User: My target is a winged helix-turn-helix transcriptional regulator from Aquimarina.

Target sequence: MKKIEENKNLIDELPCGVKTTMSVIGGKWKIRIIYALYLNINRFGVMHRHINNISKKMLTDSLRELEADGIIHRKVYAEVPPRVEYSLTELGKSLNKIINELNDWGLKNRHELIDQDNIKE

Starting minibinder: EEEEYDQDTIIIVKSFAEYDYVRKALEKGEKPDIEDVREAYKEAKSAMKSWKKNPKKFDQDYYDDLEAVYDELEELLEELEELQ

Predicted starting complex, target first:
Amino acid sequence: MKKIEENKNLIDELPCGVKTTMSVIGGKWKIRIIYALYLNINRFGVMHRHINNISKKMLTDSLRELEADGIIHRKVYAEVPPRVEYSLTELGKSLNKIINELNDWGLKNRHELIDQDNIKE
Amino acid sequence: EEEEYDQDTIIIVKSFAEYDYVRKALEKGEKPDIEDVREAYKEAKSAMKSWKKNPKKFDQDYYDDLEAVYDELEELLEELEELQ
């Protein structure tokens, strides 16, 4: 009968934990950026072209936030040709399983959604 | 007149080197020296001007990188100047 005291954290911490995760990798852009890096798409312009509808400003802001949260690393090559390359940190790489599952789900279900649309033109 | 090898490229490389120096402070969790940021921003601005004078010489990806560097340095400099 004295188990009530250990239940006080269940609701508040569960929402806070998910909220914390989403504040780091959530939204429309950050997980897609991490996905691009998983696929070795690691240059700003290339990411901008591959992530449909992201603005340069949103990409810049998202990269800075991911870097500040320790998810990505930025390497500057002050050489010819000069460039900046992005990569996943060890923490960022720990998301690979989640990214793979998201990708797998998208690939498995994409054709059914497209085929339903294309049936009628 | 002597043909200068990739003067625009040299300016851009210097800009990235100055940016890299500022980045090293940030990677250590330190506030970068405002004079270092001011110099890096000035170099990035010069690199942007060089690119505009010769835009077809460089792959767009290099200019996208330069623009991203320039924008970050501008924001950082503004933040540091407000603290002064």
């Amino acid at each position: 009968m004295k188990k009530i005291e250990e239940n006080k954290n269940l609701i508040d911490e569960l929402p806070c934990g998910v909220k914390t995760t989403m504040s780091v990798i959530g939204g429309k852009w950050k997980i897609r950026i991490i996905y691009a890096l998983y696929l070795n798409i690691n240059r700003f312009g290339v990411m901008h072209r591959h992530i449909n509808n992201i603005s340069k400003k949103m990409l810049t802001d998202s990269l800075r936030e991911l870097e500040a949260d320790g998810i990505i690393h930025r390497k500057v090559y002050a050489e010819v040709p000069p460039r900046v390359e992005y990569s996943l940190t060890e923490l960022g790489k720990s998301l690979n399983k989640i990214i793979n599952e998201l990708n797998d789900w998208g690939l498995k279900n994409r054709h059914e959604l497209i085929d339903q649309d294309n049936i009628k033109e | 007149e002597e043909e200068e090898y990739d003067q625009d490229t040299i300016i851009i490389v210097k800009s990235f080197a100055e940016y890299d120096y500022v980045r090293k402070a940030l990677e250590k969790g330190e506030k970068p020296d405002i004079e270092d940021v001011r110099e890096a921003y000035k170099e990035a601005k010069s690199a942007m001007k060089s690119w505009k004078k010769n835009p077809k010489k460089f792959d767009q990806d290099y200019y996208d990188d330069l623009e991203a560097v320039y924008d970050e340095l501008e924001e950082l400099l503004e933040e540091l100047e407000e603290l002064q």

What is the site like?

Model: It spans helices bearing several positive charges and a wing, two strands joined by a loop, which offers nonpolar Val76, Ala78, Pro81, Pro82 and Val84. All structures and binding outcomes here are computed, not measured. Each step mutates the template, the best binder so far, and the contact partners named are the target's.

User: Step 1 makes Phe16→Met, Glu67→Gln, Ala68→Asp and Glu75→Ala. Phe16 lies against the wing, Ala68 meets target Phe44, and the glutamates pair with target Lys56 and Arg64. Does this do anything to binding at all?

Model: Yes, it greatly weakens predicted binding, leaving no reliable pose. Losing an aromatic ring and two salt bridges could each contribute.

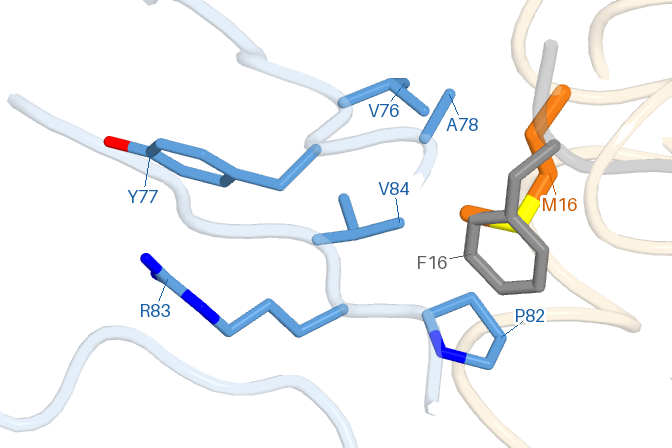
Phe16→Met near target Val76, Pro82 and Val84, with the old side chain gray, the new orange and target residues blue. Dashes in these pictures mark polar contacts in a single prediction; only those that persist from model to model count as bonds in the text.

User: Ile12 touches target Pro82, Tyr19 hydrogen-bonds to Arg74, and binder Asp61 pairs with Arg49. Do Ile12→Arg, Tyr19→Trp and Asp61→Gln make a better binder?

Model: No, a far worse one is predicted, with no dependable placement. A more positive binder may suit this basic site poorly.

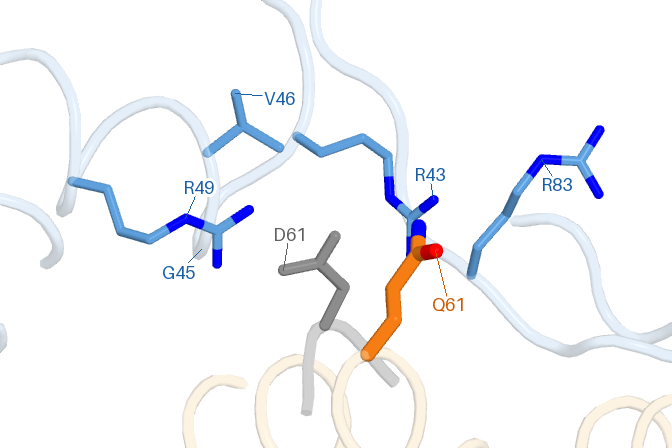
Asp61→Gln, overlaid near target Arg43 and Arg49.

User: Ile12, Val13 and Phe16 share target Pro82, while Met48 has no steady partner. Does binding survive Ile12→Asp, Val13→Phe, Phe16→Asp and Met48→Lys intact?

Model: No, it is expected to weaken sharply, and the pose is uncertain. Burying carboxylates against the nonpolar wing is probably costly.

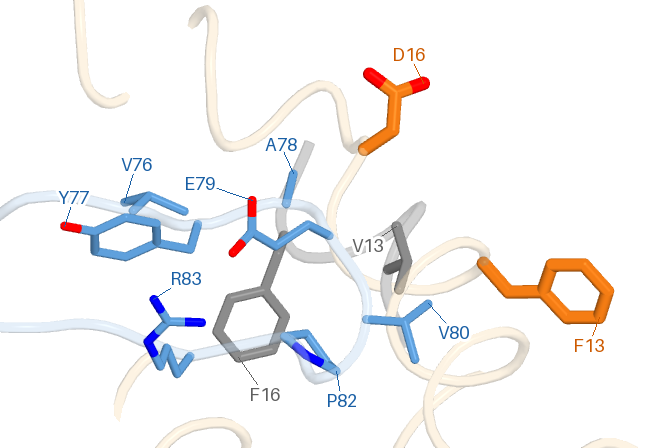
Phe16→Asp and Val13→Phe, overlaid near target Val76, Ala78 and Pro82.

User: Do Phe16→Asp, Asp61→Lys and Asp64→Lys affect binding? The originals contact the wing, target Arg49 and Gly45, respectively.

Model: Yes, modelled binding falls steeply, without a credible pose. The ring is gone, and the lysines may repel nearby target arginines.

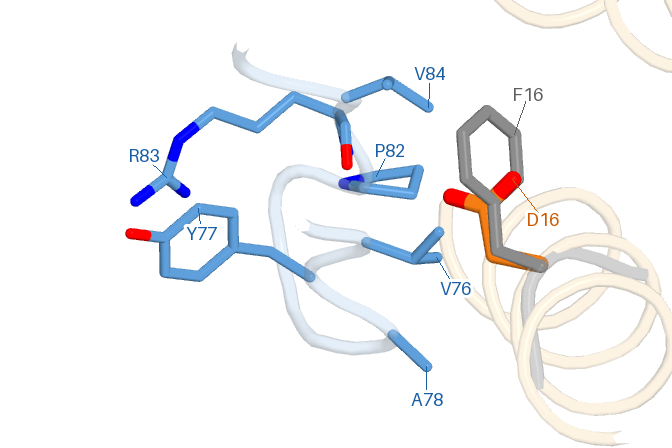
Phe16→Asp, overlaid near target Val76, Pro82 and Val84.

User: Do Val13→Phe, Phe16→Asp and Asp61→Lys improve the binder? They replace two wing contacts and the bridge to target Arg49.

Model: No, it is predicted to be much worse and cannot be placed reliably. Asp16 is again a suspect, though it never appears alone.

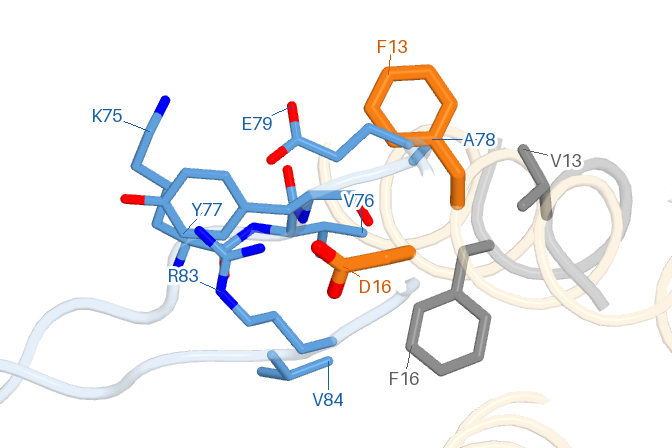
Phe16→Asp and Val13→Phe, overlaid near target Val76, Ala78 and Val84.

User: Val13, Asp20 and Tyr62 rest on the wing, and Ala68 on target Phe44. Does binding survive Val13→Thr, Asp20→Glu, Tyr62→Pro and Ala68→Lys?

Model: No, computed binding drops heavily, with no clear pose. Proline may distort the binder's third helix while giving up contact with target Pro81.

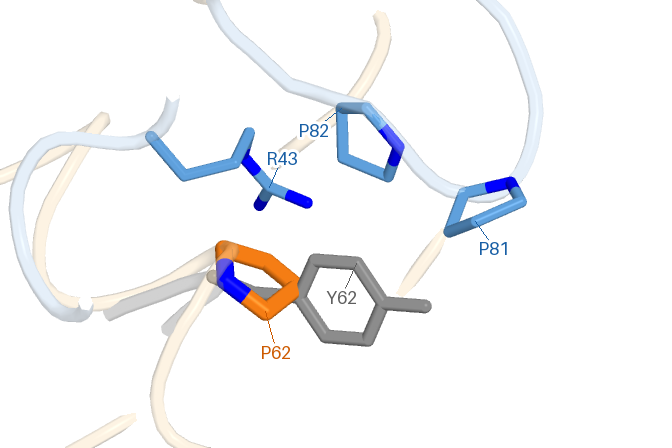
Tyr62→Pro, overlaid near target Pro81 and Pro82.

User: Thr9 grazes target Val80, Ala68 meets Phe44, and Glu72 and Glu75 pair with Arg74 and Arg64. Do Thr9→Val, Ala68→Gly, Glu72→Asp and Glu75→Pro change anything?

Model: Yes, predicted binding is far weaker and the placement doubtful. Glycine and proline both tend to destabilize helices, which may explain it.

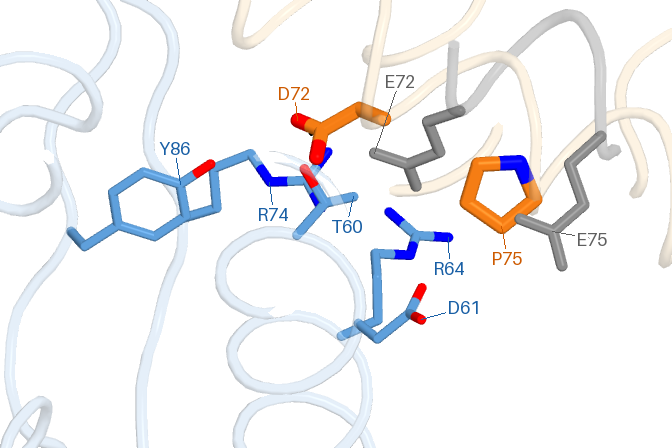
Glu72→Asp and Glu75→Pro near target Arg64 and Arg74.

User: Do Ile12→Gly, Tyr62→Arg, Asp64→Trp and Ala68→Gln make a better binder? The originals touch target Pro82, Pro81, Gly45 and Phe44, in that order.

Model: No, a much poorer one in the prediction, with no settled pose. Lost packing on the wing's prolines is one plausible cause.

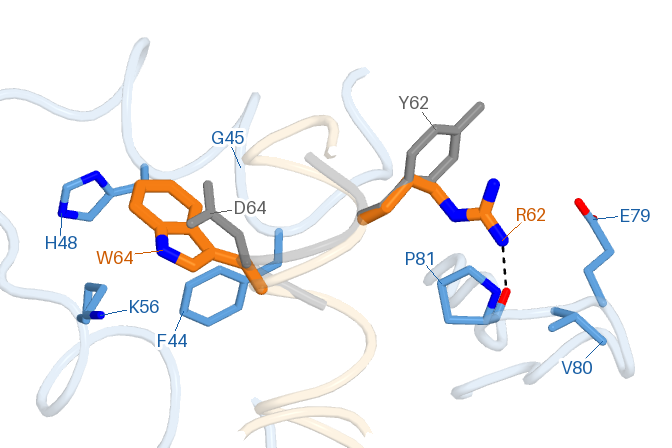
Tyr62→Arg and Asp64→Trp near target Phe44, Gly45 and Pro81.

User: Asp20 touches target Val76, Arg23 pairs with target Glu67, and Glu27 grazes Arg74. Asp65 holds target Arg43 and the Val84 backbone. Does binding withstand Asp20→Tyr, Arg23→Lys, Glu27→Arg and Asp65→Ser?

Model: No, it weakens greatly as modelled, and no trustworthy pose emerges. Removing three acids probably spoils the charge match.

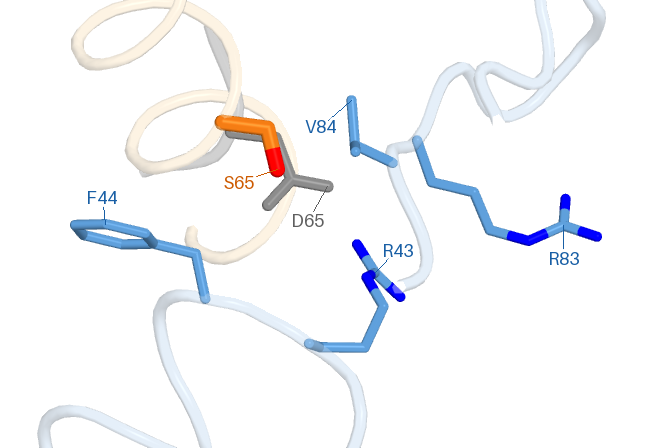
Asp65→Ser, overlaid near target Arg43 and Val84.

User: Val13 touches target Ala78, Glu79 and Pro82, Tyr19 meets Arg74 and Val76, and Glu82 has no steady partner. Do Val13→Leu, Tyr19→Trp and Glu82→Ala do anything to binding?

Model: Yes, they strengthen predicted binding, and all three enter the template. Leu13 sits on target Ala78 and Pro82, while Ala82 stays free. Trp19 gives up the hydrogen bond but covers target Arg74, Val76 and Val84. Binder Asp20 and Asp61 gain bridges to Arg74 and Arg43, although Phe16 loses Ala78 and Arg83. Tryptophan's broader ring may help, but its effect isn't isolated, and it also appeared in step 2.

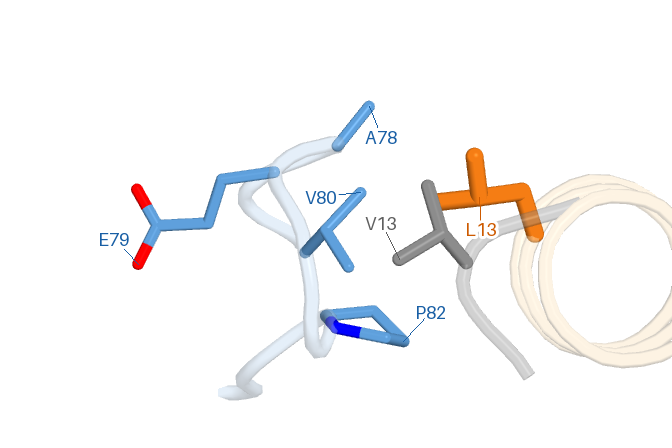
Val13→Leu near target Ala78 and Pro82.

User: Leu13 and Trp19 now cover the wing, Arg23 meets target Arg64, Glu67 and Arg74, and Ala68 meets Phe44. Do Leu13→Ile, Trp19→Tyr, Arg23→Met and Ala68→Met make a better binder?

Model: No, it is predicted to be about the same, so the template stays. Ile13 touches target Ala78, Glu79 and Val80, Tyr19 regains its hydrogen bond, and Met23 only brushes Arg74. Met68 reaches both Phe44 and Val84, so added packing may offset the salt bridges lost at binder positions 20 and 23.

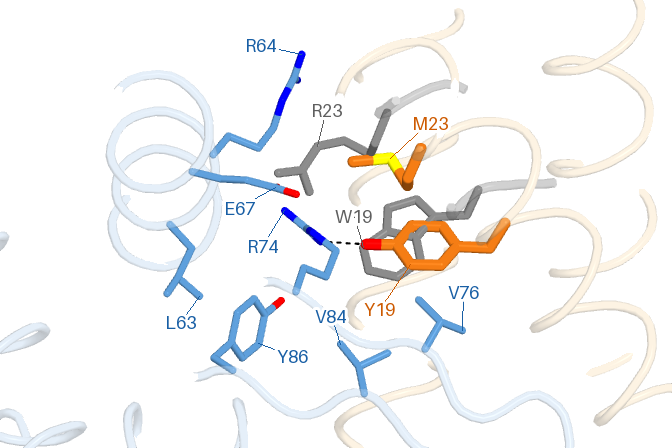
Trp19→Tyr and Arg23→Met near target Glu67, Arg74 and Val76.

User: Gln60 and Tyr63 lack steady partners, Tyr62 lies on target Pro81 and Pro82, and Ala68 on Phe44. Does binding survive Gln60→Glu, Tyr62→Phe, Tyr63→Val and Ala68→Met intact?

Model: Yes, and it is predicted to improve, so all four join the template. Glu60 bridges to target Arg49, Phe62 keeps both prolines, and Met68 rests on Phe44. Val63 stays free, and binder Asp61 loses Arg43. The new charge pair and larger nonpolar side chain at 68 could both help.

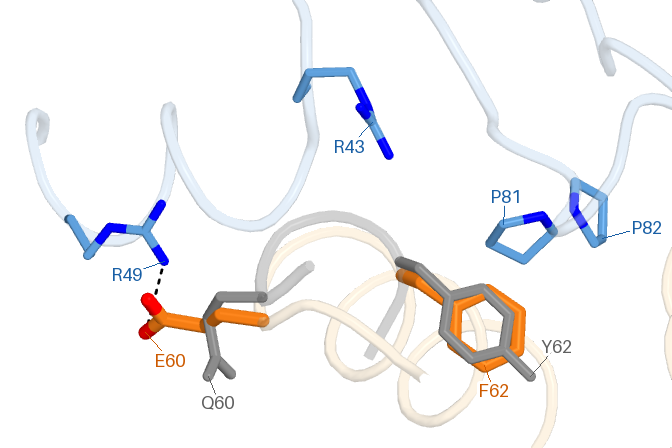
Tyr62→Phe and Gln60→Glu near target Arg49, Pro81 and Pro82.

User: Phe62 covers those prolines, Asp65 holds target Arg43 and Val84, and binder Glu67 pairs with Lys56. Do Phe62→Met, Asp65→Glu and Glu67→Arg alter binding?

Model: Yes, computed binding is far weaker, with no reliable pose. Glutamate may be too long for the backbone hydrogen bond, and arginine may repel target Lys56.

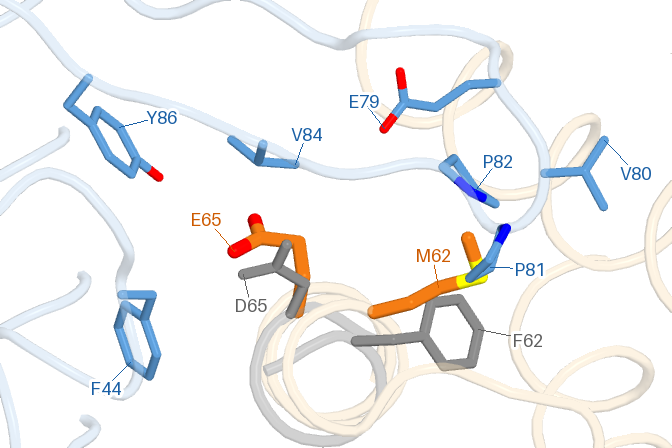
Asp65→Glu and Phe62→Met, overlaid near target Pro81, Pro82 and Val84.

User: Phe16 touches target Val76, Pro82 and Val84, while Asp64 and Glu72 pair with Arg49 and Arg64. Do Phe16→Ile, Asp64→Gln and Glu72→Trp improve the binder?

Model: No, it is predicted to be far worse, its position uncertain. Nonpolar character alone may not suffice at 16, though two salt bridges also go.

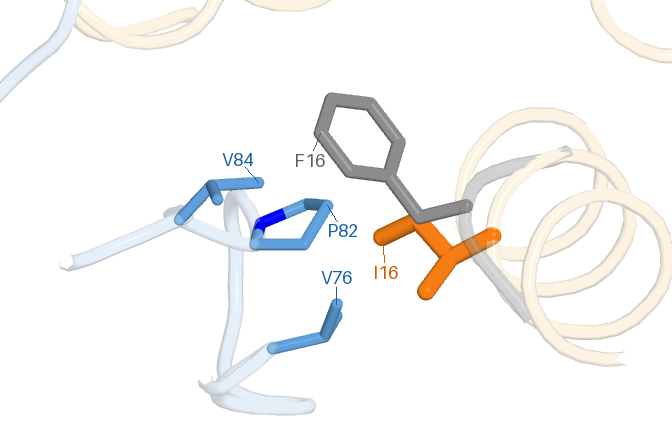
Phe16→Ile, overlaid near target Val76, Pro82 and Val84.

User: Leu13 and Phe62 sit on the wing, Lys24 grazes target Arg74, and binder Asp61 pairs with Arg49. Does binding survive Leu13→Phe, Lys24→Glu, Asp61→Tyr and Phe62→Tyr?

Model: No, predicted binding weakens greatly, although a pose remains. Phe13 spreads onto target Glu79 and Val80, while Glu24 and Tyr62 keep the earlier contacts. Tyr61 trades the salt bridge for packing against Arg43 and Val46, and binder Phe58 leaves Pro81. Those losses may matter, but the contacts don't fully explain so large a drop.

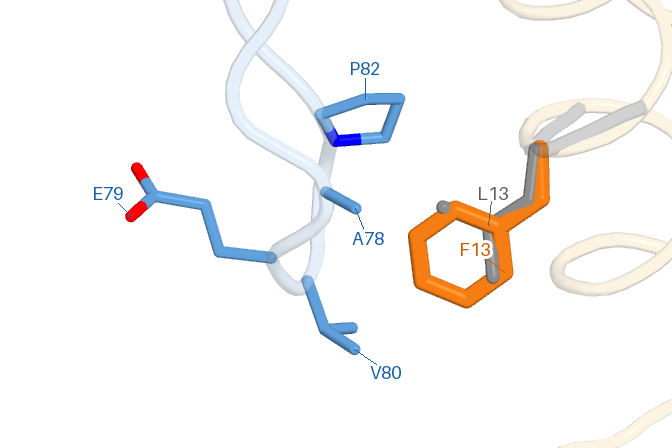
Leu13→Phe near target Ala78, Glu79, Val80 and Pro82.

User: Glu1 has no steady partner, while Arg23, Glu60 and Asp65 pair with target Glu67, Arg49 and Arg43. Do Glu1→Ser, Arg23→Leu, Glu60→Asp and Asp65→Tyr affect binding?

Model: Yes, it is expected to weaken severely, with no convincing pose. Bulky, neutral tyrosine probably cannot replace Asp65's polar contacts.

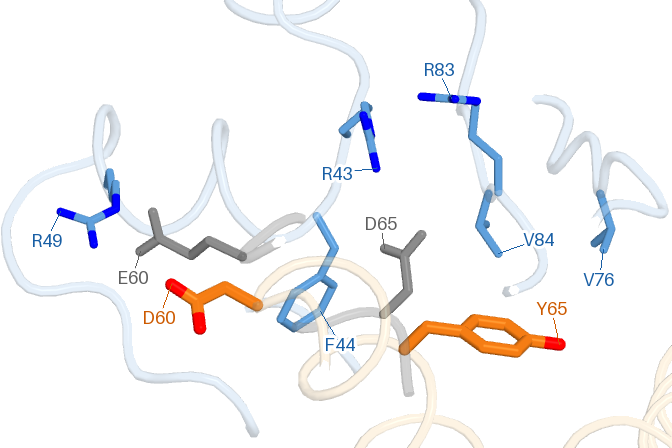
Asp65→Tyr and Glu60→Asp near target Arg43, Arg49 and Val84.

User: Which design is best overall?

Model: The template from step 12, predicted to bind far better than the start. It carries Val13→Leu, Tyr19→Trp, Gln60→Glu, Tyr62→Phe, Tyr63→Val, Ala68→Met and Glu82→Ala.

Its sequence: EEEEYDQDTIIILKSFAEWDYVRKALEKGEKPDIEDVREAYKEAKSAMKSWKKNPKKFDEDFVDDLEMVYDELEELLEELEALQ

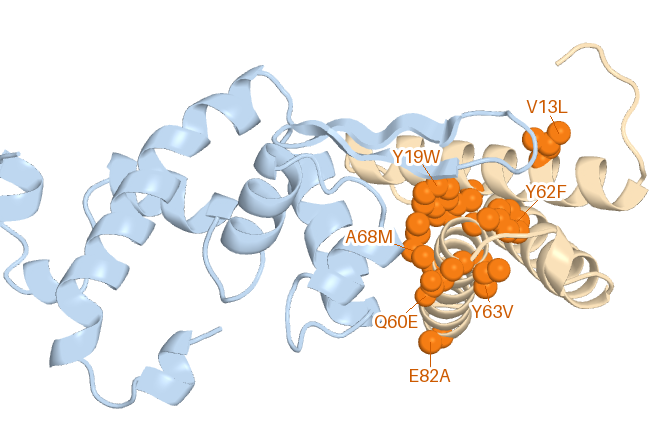
The final complex, with the target pale blue, the binder pale orange and side chains differing from the start as orange spheres.

User: What does this target want from a binder?

Model: The predictions favor nonpolar cover for the wing, from binder Leu13 and aromatic Phe16, Trp19 and Phe62, with Met68 against target Phe44. Around that, they favor acids facing the target's positive charges: Asp20 for Arg74, Glu60, Asp61 and Asp64 for Arg49, Glu67 for Lys56, Glu72 for Arg64, and Asp65 for both Arg43 and the Val84 backbone.

They disfavor charges on the wing's nonpolar patch, stripping away those acids, and proline or glycine within the contact helices. Every variant replacing Phe16 or Asp65 fares far worse, whereas positions 13, 19, 23 and 68 allow some variation. Because the mutations always come in groups, each single-position preference remains an inference.